# A nanobody against the citrate lyase acyl carrier protein

The site on this bacterial citrate lyase acyl carrier protein posed a problem of mixed chemistry. Its strands offered alanine, leucine and isoleucine for burial, but lysines, glutamates and an arginine lay close by. A binder had to cover the nonpolar surface while accommodating these charged neighbours.

Target sequence: MNIKKQAISGTLLSNDCLVAIEPGDGDIEIQIESIVKDAFGDQIEKAIREKLSEMNIVSCRVKIEDKGALDCTIKARVEVAVNRSYE

Starting nanobody: QVQLVESGGGLVQTGGSLRLSCAASGRTLDDYIVGWFRQAPGKEREFVSSIIVGNGWTFYANSVKGRFTISRDNAKNTVYLQMNSLKAEDTAVYYCAAIELEIVARGSFGKYAYWGQGTQVTVSS

Structure prediction before any mutation:
Amino acid sequence: MNIKKQAISGTLLSNDCLVAIEPGDGDIEIQIESIVKDAFGDQIEKAIREKLSEMNIVSCRVKIEDKGALDCTIKARVEVAVNRSYE
Amino acid sequence: QVQLVESGGGLVQTGGSLRLSCAASGRTLDDYIVGWFRQAPGKEREFVSSIIVGNGWTFYANSVKGRFTISRDNAKNTVYLQMNSLKAEDTAVYYCAAIELEIVARGSFGKYAYWGQGTQVTVSS
Repeated sequence: MNIKKQAISGTLLSNDCLVAIEPGDGDIEIQIESIVKDAFGDQIEKAIREKLSEMNIVSCRVKIEDKGALDCTIKARVEVAVNRSYE
Repeated sequence: QVQLVESGGGLVQTGGSLRLSCAASGRTLDDYIVGWFRQAPGKEREFVSSIIVGNGWTFYANSVKGRFTISRDNAKNTVYLQMNSLKAEDTAVYYCAAIELEIVARGSFGKYAYWGQGTQVTVSS
């Protein structure tokens, strides 16, 4: 599956995250902005990569601004953004 | 309602630069995504660049990455498109458009609600 266009999901409210996805250049690049990045940046990246793998995405650029989202929320926002990118 | 007015278009030689402005009135752009689109004669309108004004995230079409820079000036309620290294294929009418971030977050991305009237950019040899 290939990302065809830019798409966005989520909010910047507490305990949520904003996720943007766009087409990549043959790999997955992830940019993380989080107030807890030093402590949880690896977990955030892992959640994003796990969801992208589940959806068979091998090329995209992802940006996330995390306001303290749970891993399940991060994964849900990624999935919605991917689904919107196919329209 | 927000009203958008583009300016800064004109005639420029290949390799030159222009800065387009998108001035907004009626509402501040803080809660908006602002995008630039362009349409050349006989072609469909295409995405150029966008910015989520509230957090400063920027996005670019592959054809303009490295040459164009989108930015904002919140004090002037204005978004800019700096276009460098212009090519003949950049010739088009450039439109600025806006949509509330909340609407996009609920799944309406791709239908910008507010549009300017456009500004012509012509790149000649």

All structures and binding outcomes here were computed, not measured. Numbering runs sequentially along each chain and follows no antibody scheme.

In the starting model, the binder's CDR2 lay across the target's strands, with W57 against target L18, A20 and K63 through E65. In CDR3, binder V104 and F109 covered target Q6 through I8, and the backbone of binder A105 hydrogen-bonded to target R84.

Every edit was to the binder. Each mutant was made from and compared with the reference, the best design up to that point, and its edits were dropped unless it became the new reference.

## CDR2 and CDR3

Predicted affinity class for T58->I with L101->G: compromised. In CDR2, T58 had made a backbone hydrogen bond to target K63, and in CDR3, L101 had rested on target L18. The mutant could not be placed reliably on the target. Removing the leucine's nonpolar cover may have mattered, but the edits were not separated.

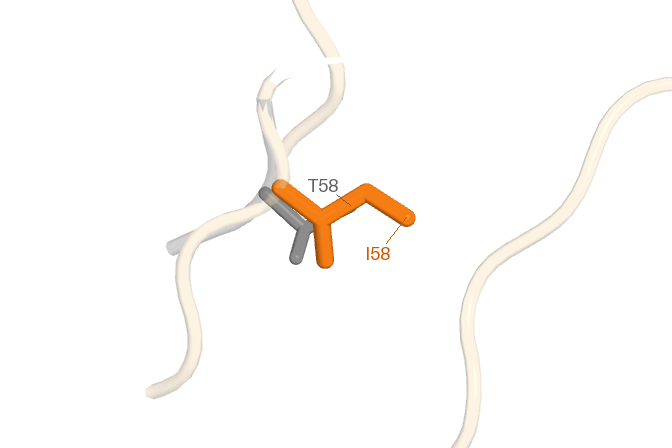
T58->I, with no target residue near enough to draw; close-ups show old side chains in gray, new ones in orange and target residues in blue. Here and below, any dashes link polar atoms that lie close in one sampled model; some don't hold up in repeat predictions, and the text doesn't count them.

The thing to know about G54->A with R106->G is that the pair strengthened the predicted interaction. A54 in CDR2 grazed target L12, where glycine had held no lasting contact, while CDR3 position 106 stayed marginally in touch with target R84. Binder W57 also reached target V19, and binder F59 reached target E22. Removing a positive charge near R84 plausibly helped, as might the added methyl. This mutant became the reference.

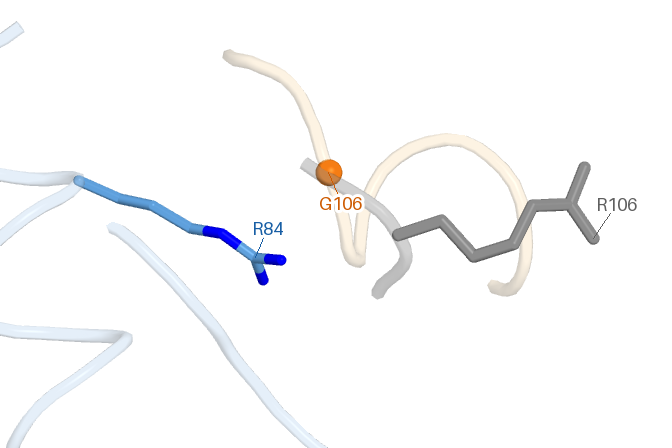
R106->G beside target R84.

The CDR3 combination of I103->R, A105->T and K111->D was worth a look, because it improved predicted binding. Positions 103 and 111 had no persistent target contact before or after, and T105 kept alanine's backbone hydrogen bond to target R84. The contacts did not explain the gain. All three edits entered the reference.

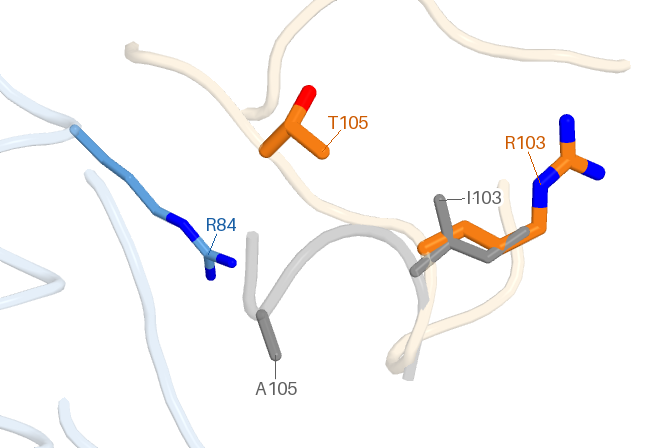
A105->T and I103->R with target R84, the old binder overlaid on the new pose.

## Around target R84 and I8

Predicted affinity class for G107->R: compromised. This CDR3 glycine had formed a backbone-to-backbone hydrogen bond with target R84, which the arginine only brushed. Binder I52 lost its packing on target I8, although binder F109 picked up target Q6. The loop may have needed glycine's small size or backbone freedom to approach closely.

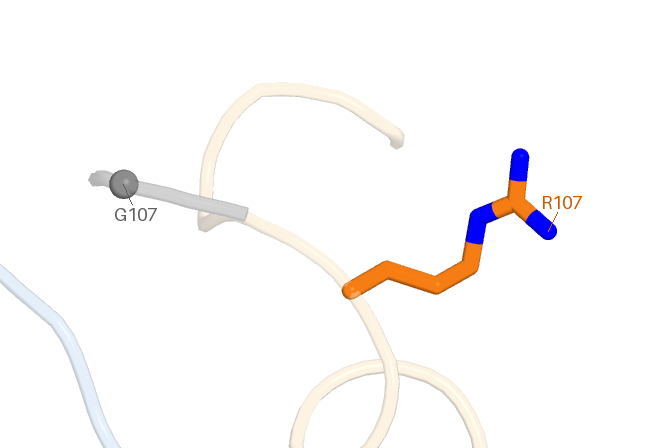
G107->R, the old binder overlaid on the new pose, with no target residue near enough to draw.

The thing to know about I33->Y with A54->F is that the pair greatly weakened the modelled interaction. In CDR1, I33 had leaned on target I8, whereas tyrosine only skimmed target Q6. F54 settled against target L12 and binder F109 gained Q6, but binder I52 again left I8. The added rings may have disturbed the fit around I8.

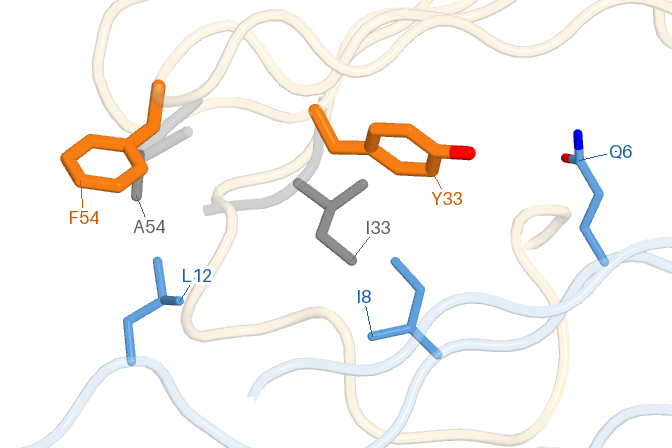
A54->F and I33->Y with target Q6, I8 and L12.

The mutant carrying I52->L, T58->N and T105->A deserved a look, because it impaired predicted binding. Leucine still covered target I8 and L18, asparagine grazed target K63 as threonine had, and alanine kept the backbone bond to target R84. Binder F59 even gained packing on K63. Nothing in these contacts accounted for the decline.

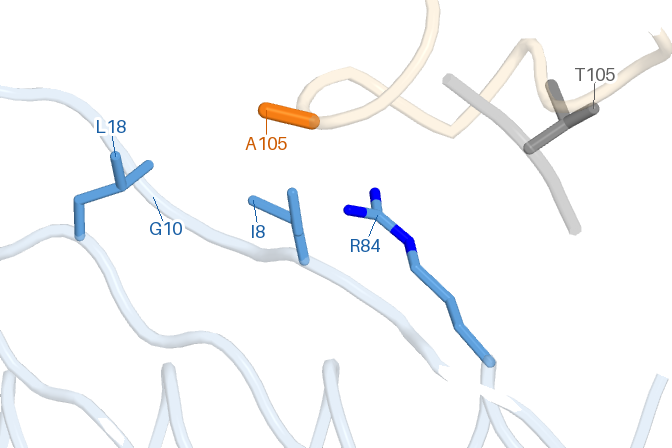
T105->A with target I8, G10, L18 and R84, the old binder overlaid on the new pose.

## The aromatic side chains

Predicted affinity class for W57->M with F109->Y: severely compromised. The CDR2 tryptophan had spanned target L18, A20, K63, I64 and E65 while hydrogen-bonding to target E33. Methionine, with neither a broad ring nor an NH donor, kept only K63 and I64. In CDR3, tyrosine lay on target Q6 and I8, where phenylalanine had covered A7 and I8. The shrunken footprint at 57 was a likely cause, though it was not isolated.

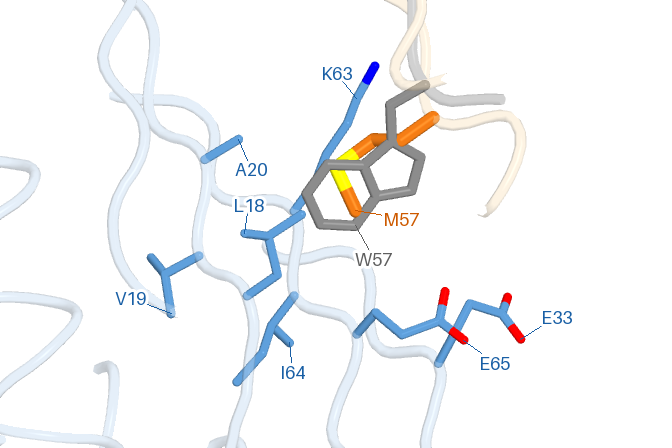
W57->M with target L18, A20, E33 and K63 through E65.

The main point about F59->E with F109->M is that the pair sharply weakened the predicted interaction. F59 in CDR2 had covered target Q6 and A20, and F109 had covered target A7 and I8. Without these rings, no dependable binding pose emerged. Glutamate was probably ill suited to a spot over A20 and near the like charge of target E22, but methionine may have shared the blame.

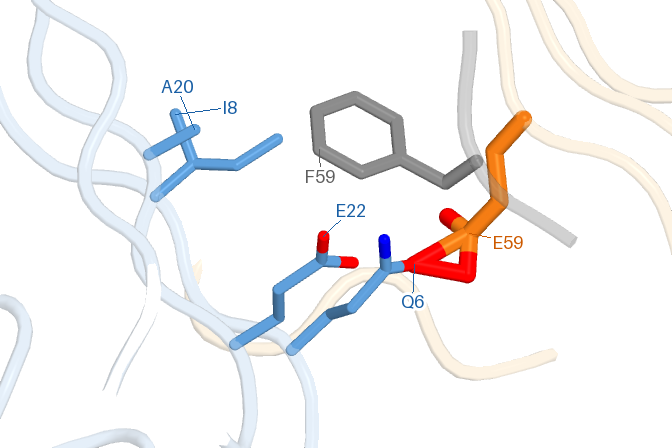
F59->E with target Q6, I8, A20 and E22.

W57->L with F109->L was worth a look, because it badly impaired computed binding. The tryptophan's spread across the strands, its bond to target E33 and the phenylalanine's hold on target A7 and I8 gave way to an uncertain pose. Both leucines were nonpolar, suggesting that hydrophobicity alone was not enough at one or both positions.

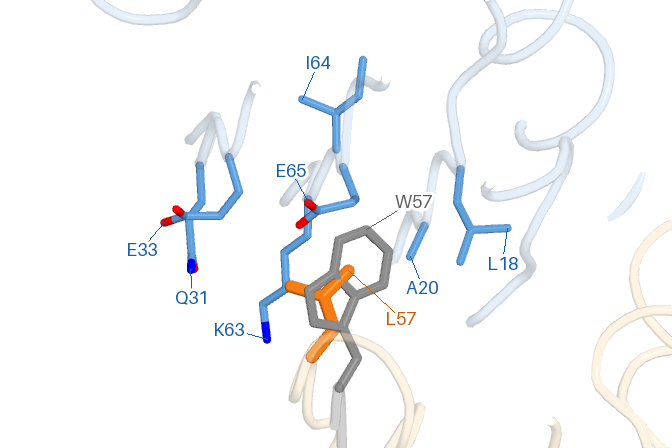
W57->L with target L18, A20, E33 and K63 through E65.

## Along target K5 to I8

Predicted affinity class for T58->R with S108->L: essentially unaltered. Arginine gave up threonine's faint contact with target K63. In CDR3, leucine packed against target Q6 and I8 but lacked serine's backbone-to-backbone hydrogen bond with Q6. Binder F109 gained target K5, while binder W57 lost its bond to target E33. Gains and losses may have cancelled, and the reference stood.

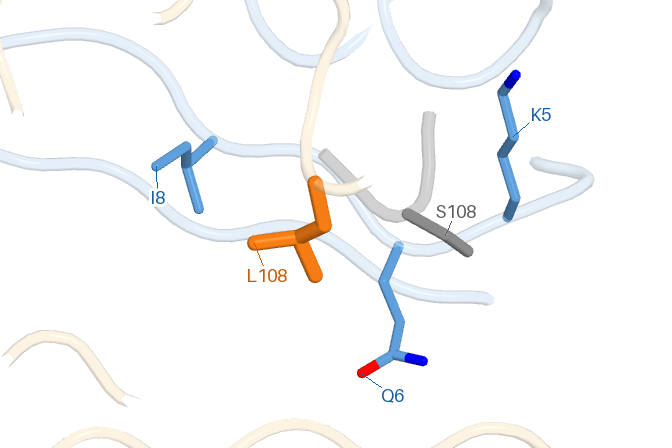
S108->L with target K5, Q6 and I8.

The thing to know about I52->K is that it greatly weakened the predicted interaction. This CDR2 isoleucine had sat against target I8 and L18, and with lysine the model found no convincing pose. As a lone edit, it pointed clearly to position 52. The likely cost was placing a charge between nonpolar side chains that offered it no partner.

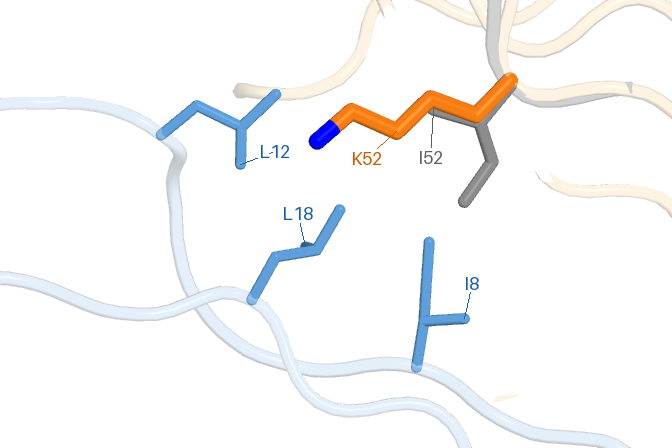
I52->K with target I8, L12 and L18, the mutant overlaid on the earlier pose.

T105->S with S108->Y merited a look, because the pair improved predicted binding. Tyrosine kept the backbone-to-backbone bond with target Q6 and added packing on target K5 and Q6, whereas S105 only grazed target R84, to which threonine's backbone had bonded. Unlike leucine earlier, the tyrosine added surface without giving up the Q6 bond, a plausible but unisolated source of the gain. This became the reference.

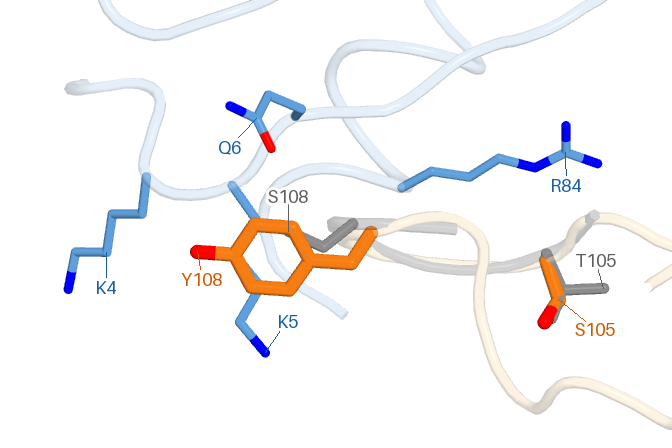
S108->Y and T105->S with target K4, K5, Q6 and R84.

## Near target R84 and E87, and on the strand face

Predicted affinity class for N55->V, S105->Y and G107->P together: severely compromised. In CDR2, valine lay against target L12 and E65 but could not make asparagine's hydrogen bond to E65. Y105, like serine, scarcely met target R84. Proline, which has no backbone NH and little flexibility, traded glycine's bond with R84 for packing on target E87. Binder L101 and F109 gained target L18 and Q6 respectively, apparently without offsetting the losses.

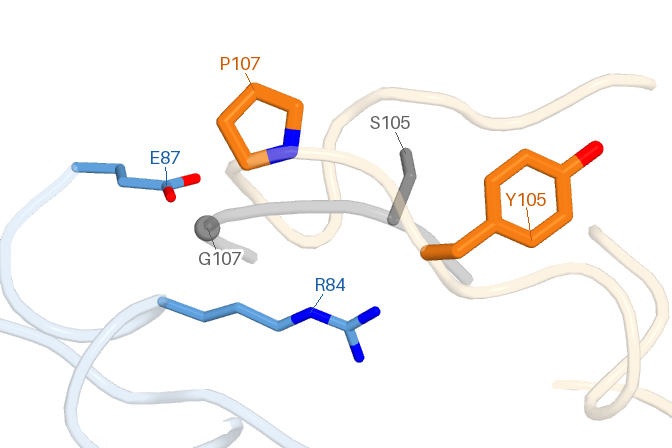
G107->P and S105->Y with target R84 and E87, the old binder overlaid on the new pose.

What mattered about W57->L with G107->D is that the pair drastically weakened the modelled interaction. It replaced both the ring spanning target L18 and A20 and the glycine bonded to target R84, and the complex could not be modelled with confidence. Either edit could have been responsible.

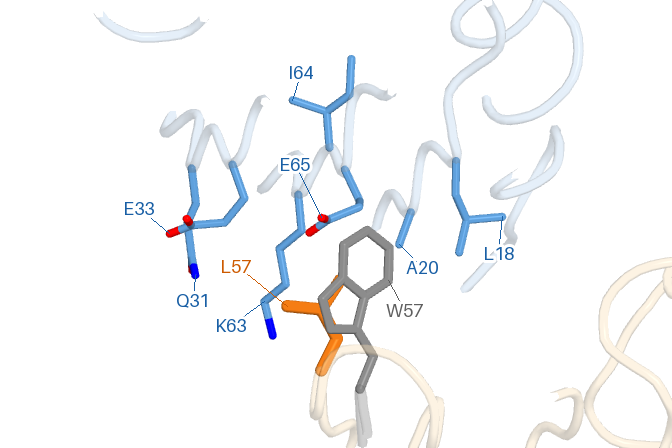
W57->L with target L18, A20, Q31, E33 and K63 through E65.

I33->V was worth a look, because it improved predicted binding. This CDR1 position made only light contact with target I8 before and after, but the backbone of binder S105 now hydrogen-bonded to target R84. Trimming one carbon may have let CDR3 settle better, which would fit the poorer showing of the mutant with tyrosine here. The valine joined the reference.

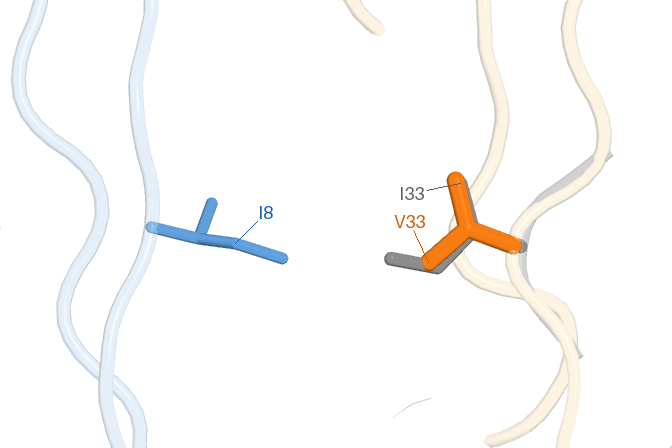
I33->V beside target I8.

Predicted affinity class for G107->Q: severely compromised. Glutamine kept the backbone bond with target R84, packed against target K5, S85 and E87, and hydrogen-bonded to the backbones of S85 and E87. Elsewhere, however, binder F59 left target I8 and binder S105 lost its bond to R84. As with arginine, a side chain here seemed to disturb the wider fit, despite the richer local contacts.

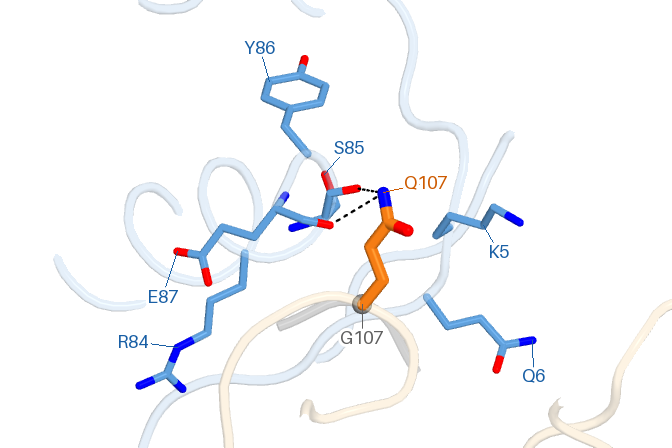
G107->Q with target K5, Q6 and R84 through E87.

## CDR3 between target I8 and R84

The thing to know about V33->I with F109->N is that the pair greatly weakened the predicted interaction. Position 33 still grazed target I8, but asparagine held none of phenylalanine's contact with target A7 and I8. Binder F59 lost I8, and the backbone bonds from binder Y60 to target Q6 and from binder G107 to target R84 disappeared, though binder Y108 gained a bond to Q6. Restoring isoleucine only undid the previous gain, so the further loss probably came from the small polar residue at 109.

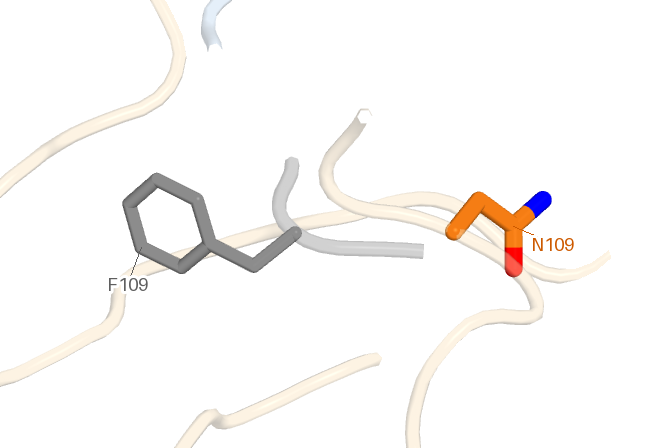
F109->N, the old binder overlaid on the new pose, with no target residue near enough to draw.

V104->P with S105->G warranted a look, because it severely impaired predicted binding. Both original residues had bonded to target R84 through their backbones, and valine had also covered target I8. The pose shifted, leaving proline on target T11 and L13 and glycine without a stable contact. Binder T58 and F59 gained contacts around target K63 and E22, but binder N55, F59 and Y60 lost target L12, I8 and Q6 respectively. The altered backbone probably no longer suited R84.

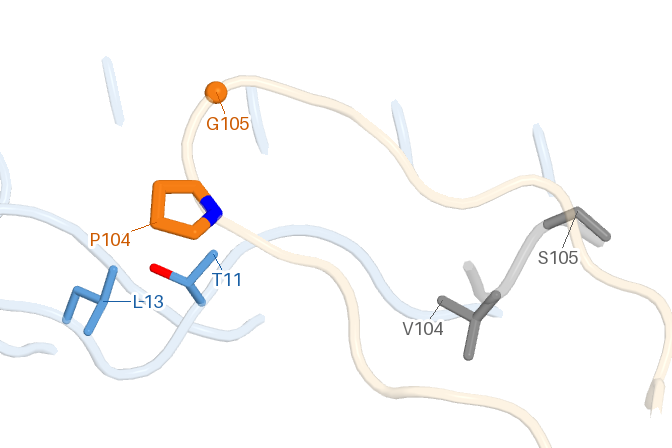
V104->P and S105->G with target T11 and L13, the old binder overlaid on the new pose.

Predicted affinity class for G107->I, Y108->N and F109->T together: severely compromised. Isoleucine lay on target Q6 in place of glycine's bond with target R84. Asparagine only brushed target K5 and Q6, losing the backbone bond, and threonine left target A7 and I8. Binder V104 also lost its bond to R84. This stretch of CDR3 had largely let go, and no single edit could be blamed.

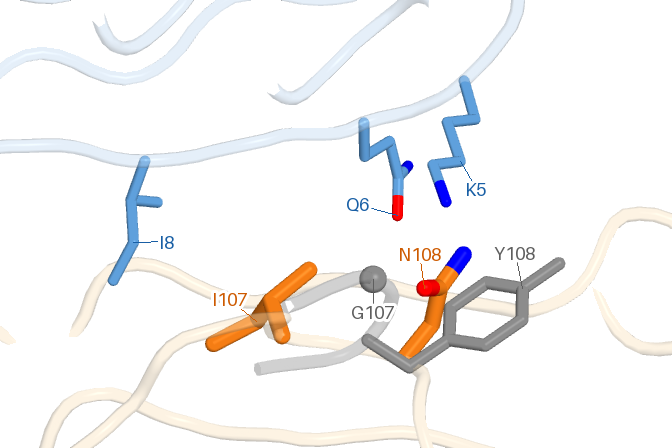
G107->I and Y108->N with target K5, Q6 and I8, the old binder overlaid on the new pose.

## The whole interface

The best design was the reference established by I33->V. Relative to the start, it carried I33->V, G54->A, I103->R, A105->S, R106->G, S108->Y and K111->D. Its predicted binding was far better than the starting nanobody's, and its interface was modelled with confidence.

Final sequence: QVQLVESGGGLVQTGGSLRLSCAASGRTLDDYVVGWFRQAPGKEREFVSSIIVANGWTFYANSVKGRFTISRDNAKNTVYLQMNSLKAEDTAVYYCAAIELERVSGGYFGDYAYWGQGTQVTVSS

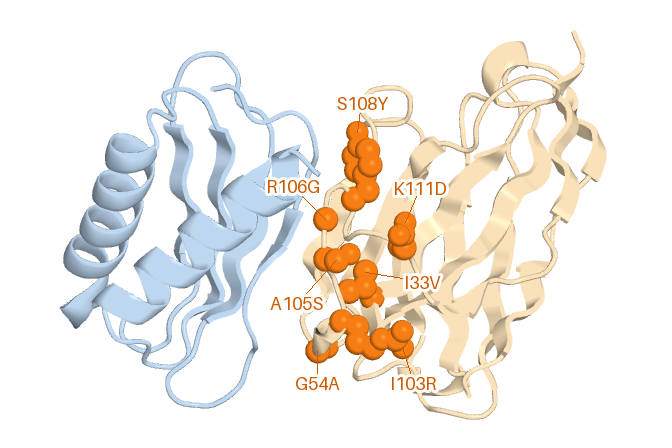
The whole final complex, with the target in pale blue, the binder in pale orange and side chains that differ from the start as orange spheres.

## What the target asks of a binder

The predictions favored nonpolar cover around target I8, L18 and A20, supplied by binder I52, W57, F59, V104 and F109. Position 52 called for an aliphatic side chain, and lysine there was strongly disfavored. Every mutant replacing W57, F59 or F109 fared far worse, although each carried other edits too. Tryptophan at 57 combined a broad face with a hydrogen bond to target E33, while binder N55 supplied one to target E65.

At the edges, the favored design relied on backbone hydrogen bonds, from binder V104, S105 and G107 to target R84 and from binder Y60 and Y108 to target Q6. It had glycine at 107, a small residue at 105 and tyrosine at 108 lying along target K5 and Q6. Valine was preferred to isoleucine at 33. The individual roles of binder A54, R103, G106 and D111 remained unresolved.

The predictions argued against putting charge into the nonpolar patch, shrinking the aromatic side chains, introducing proline into the stretch facing target R84, or adding a side chain at binder position 107, even one that made new contacts.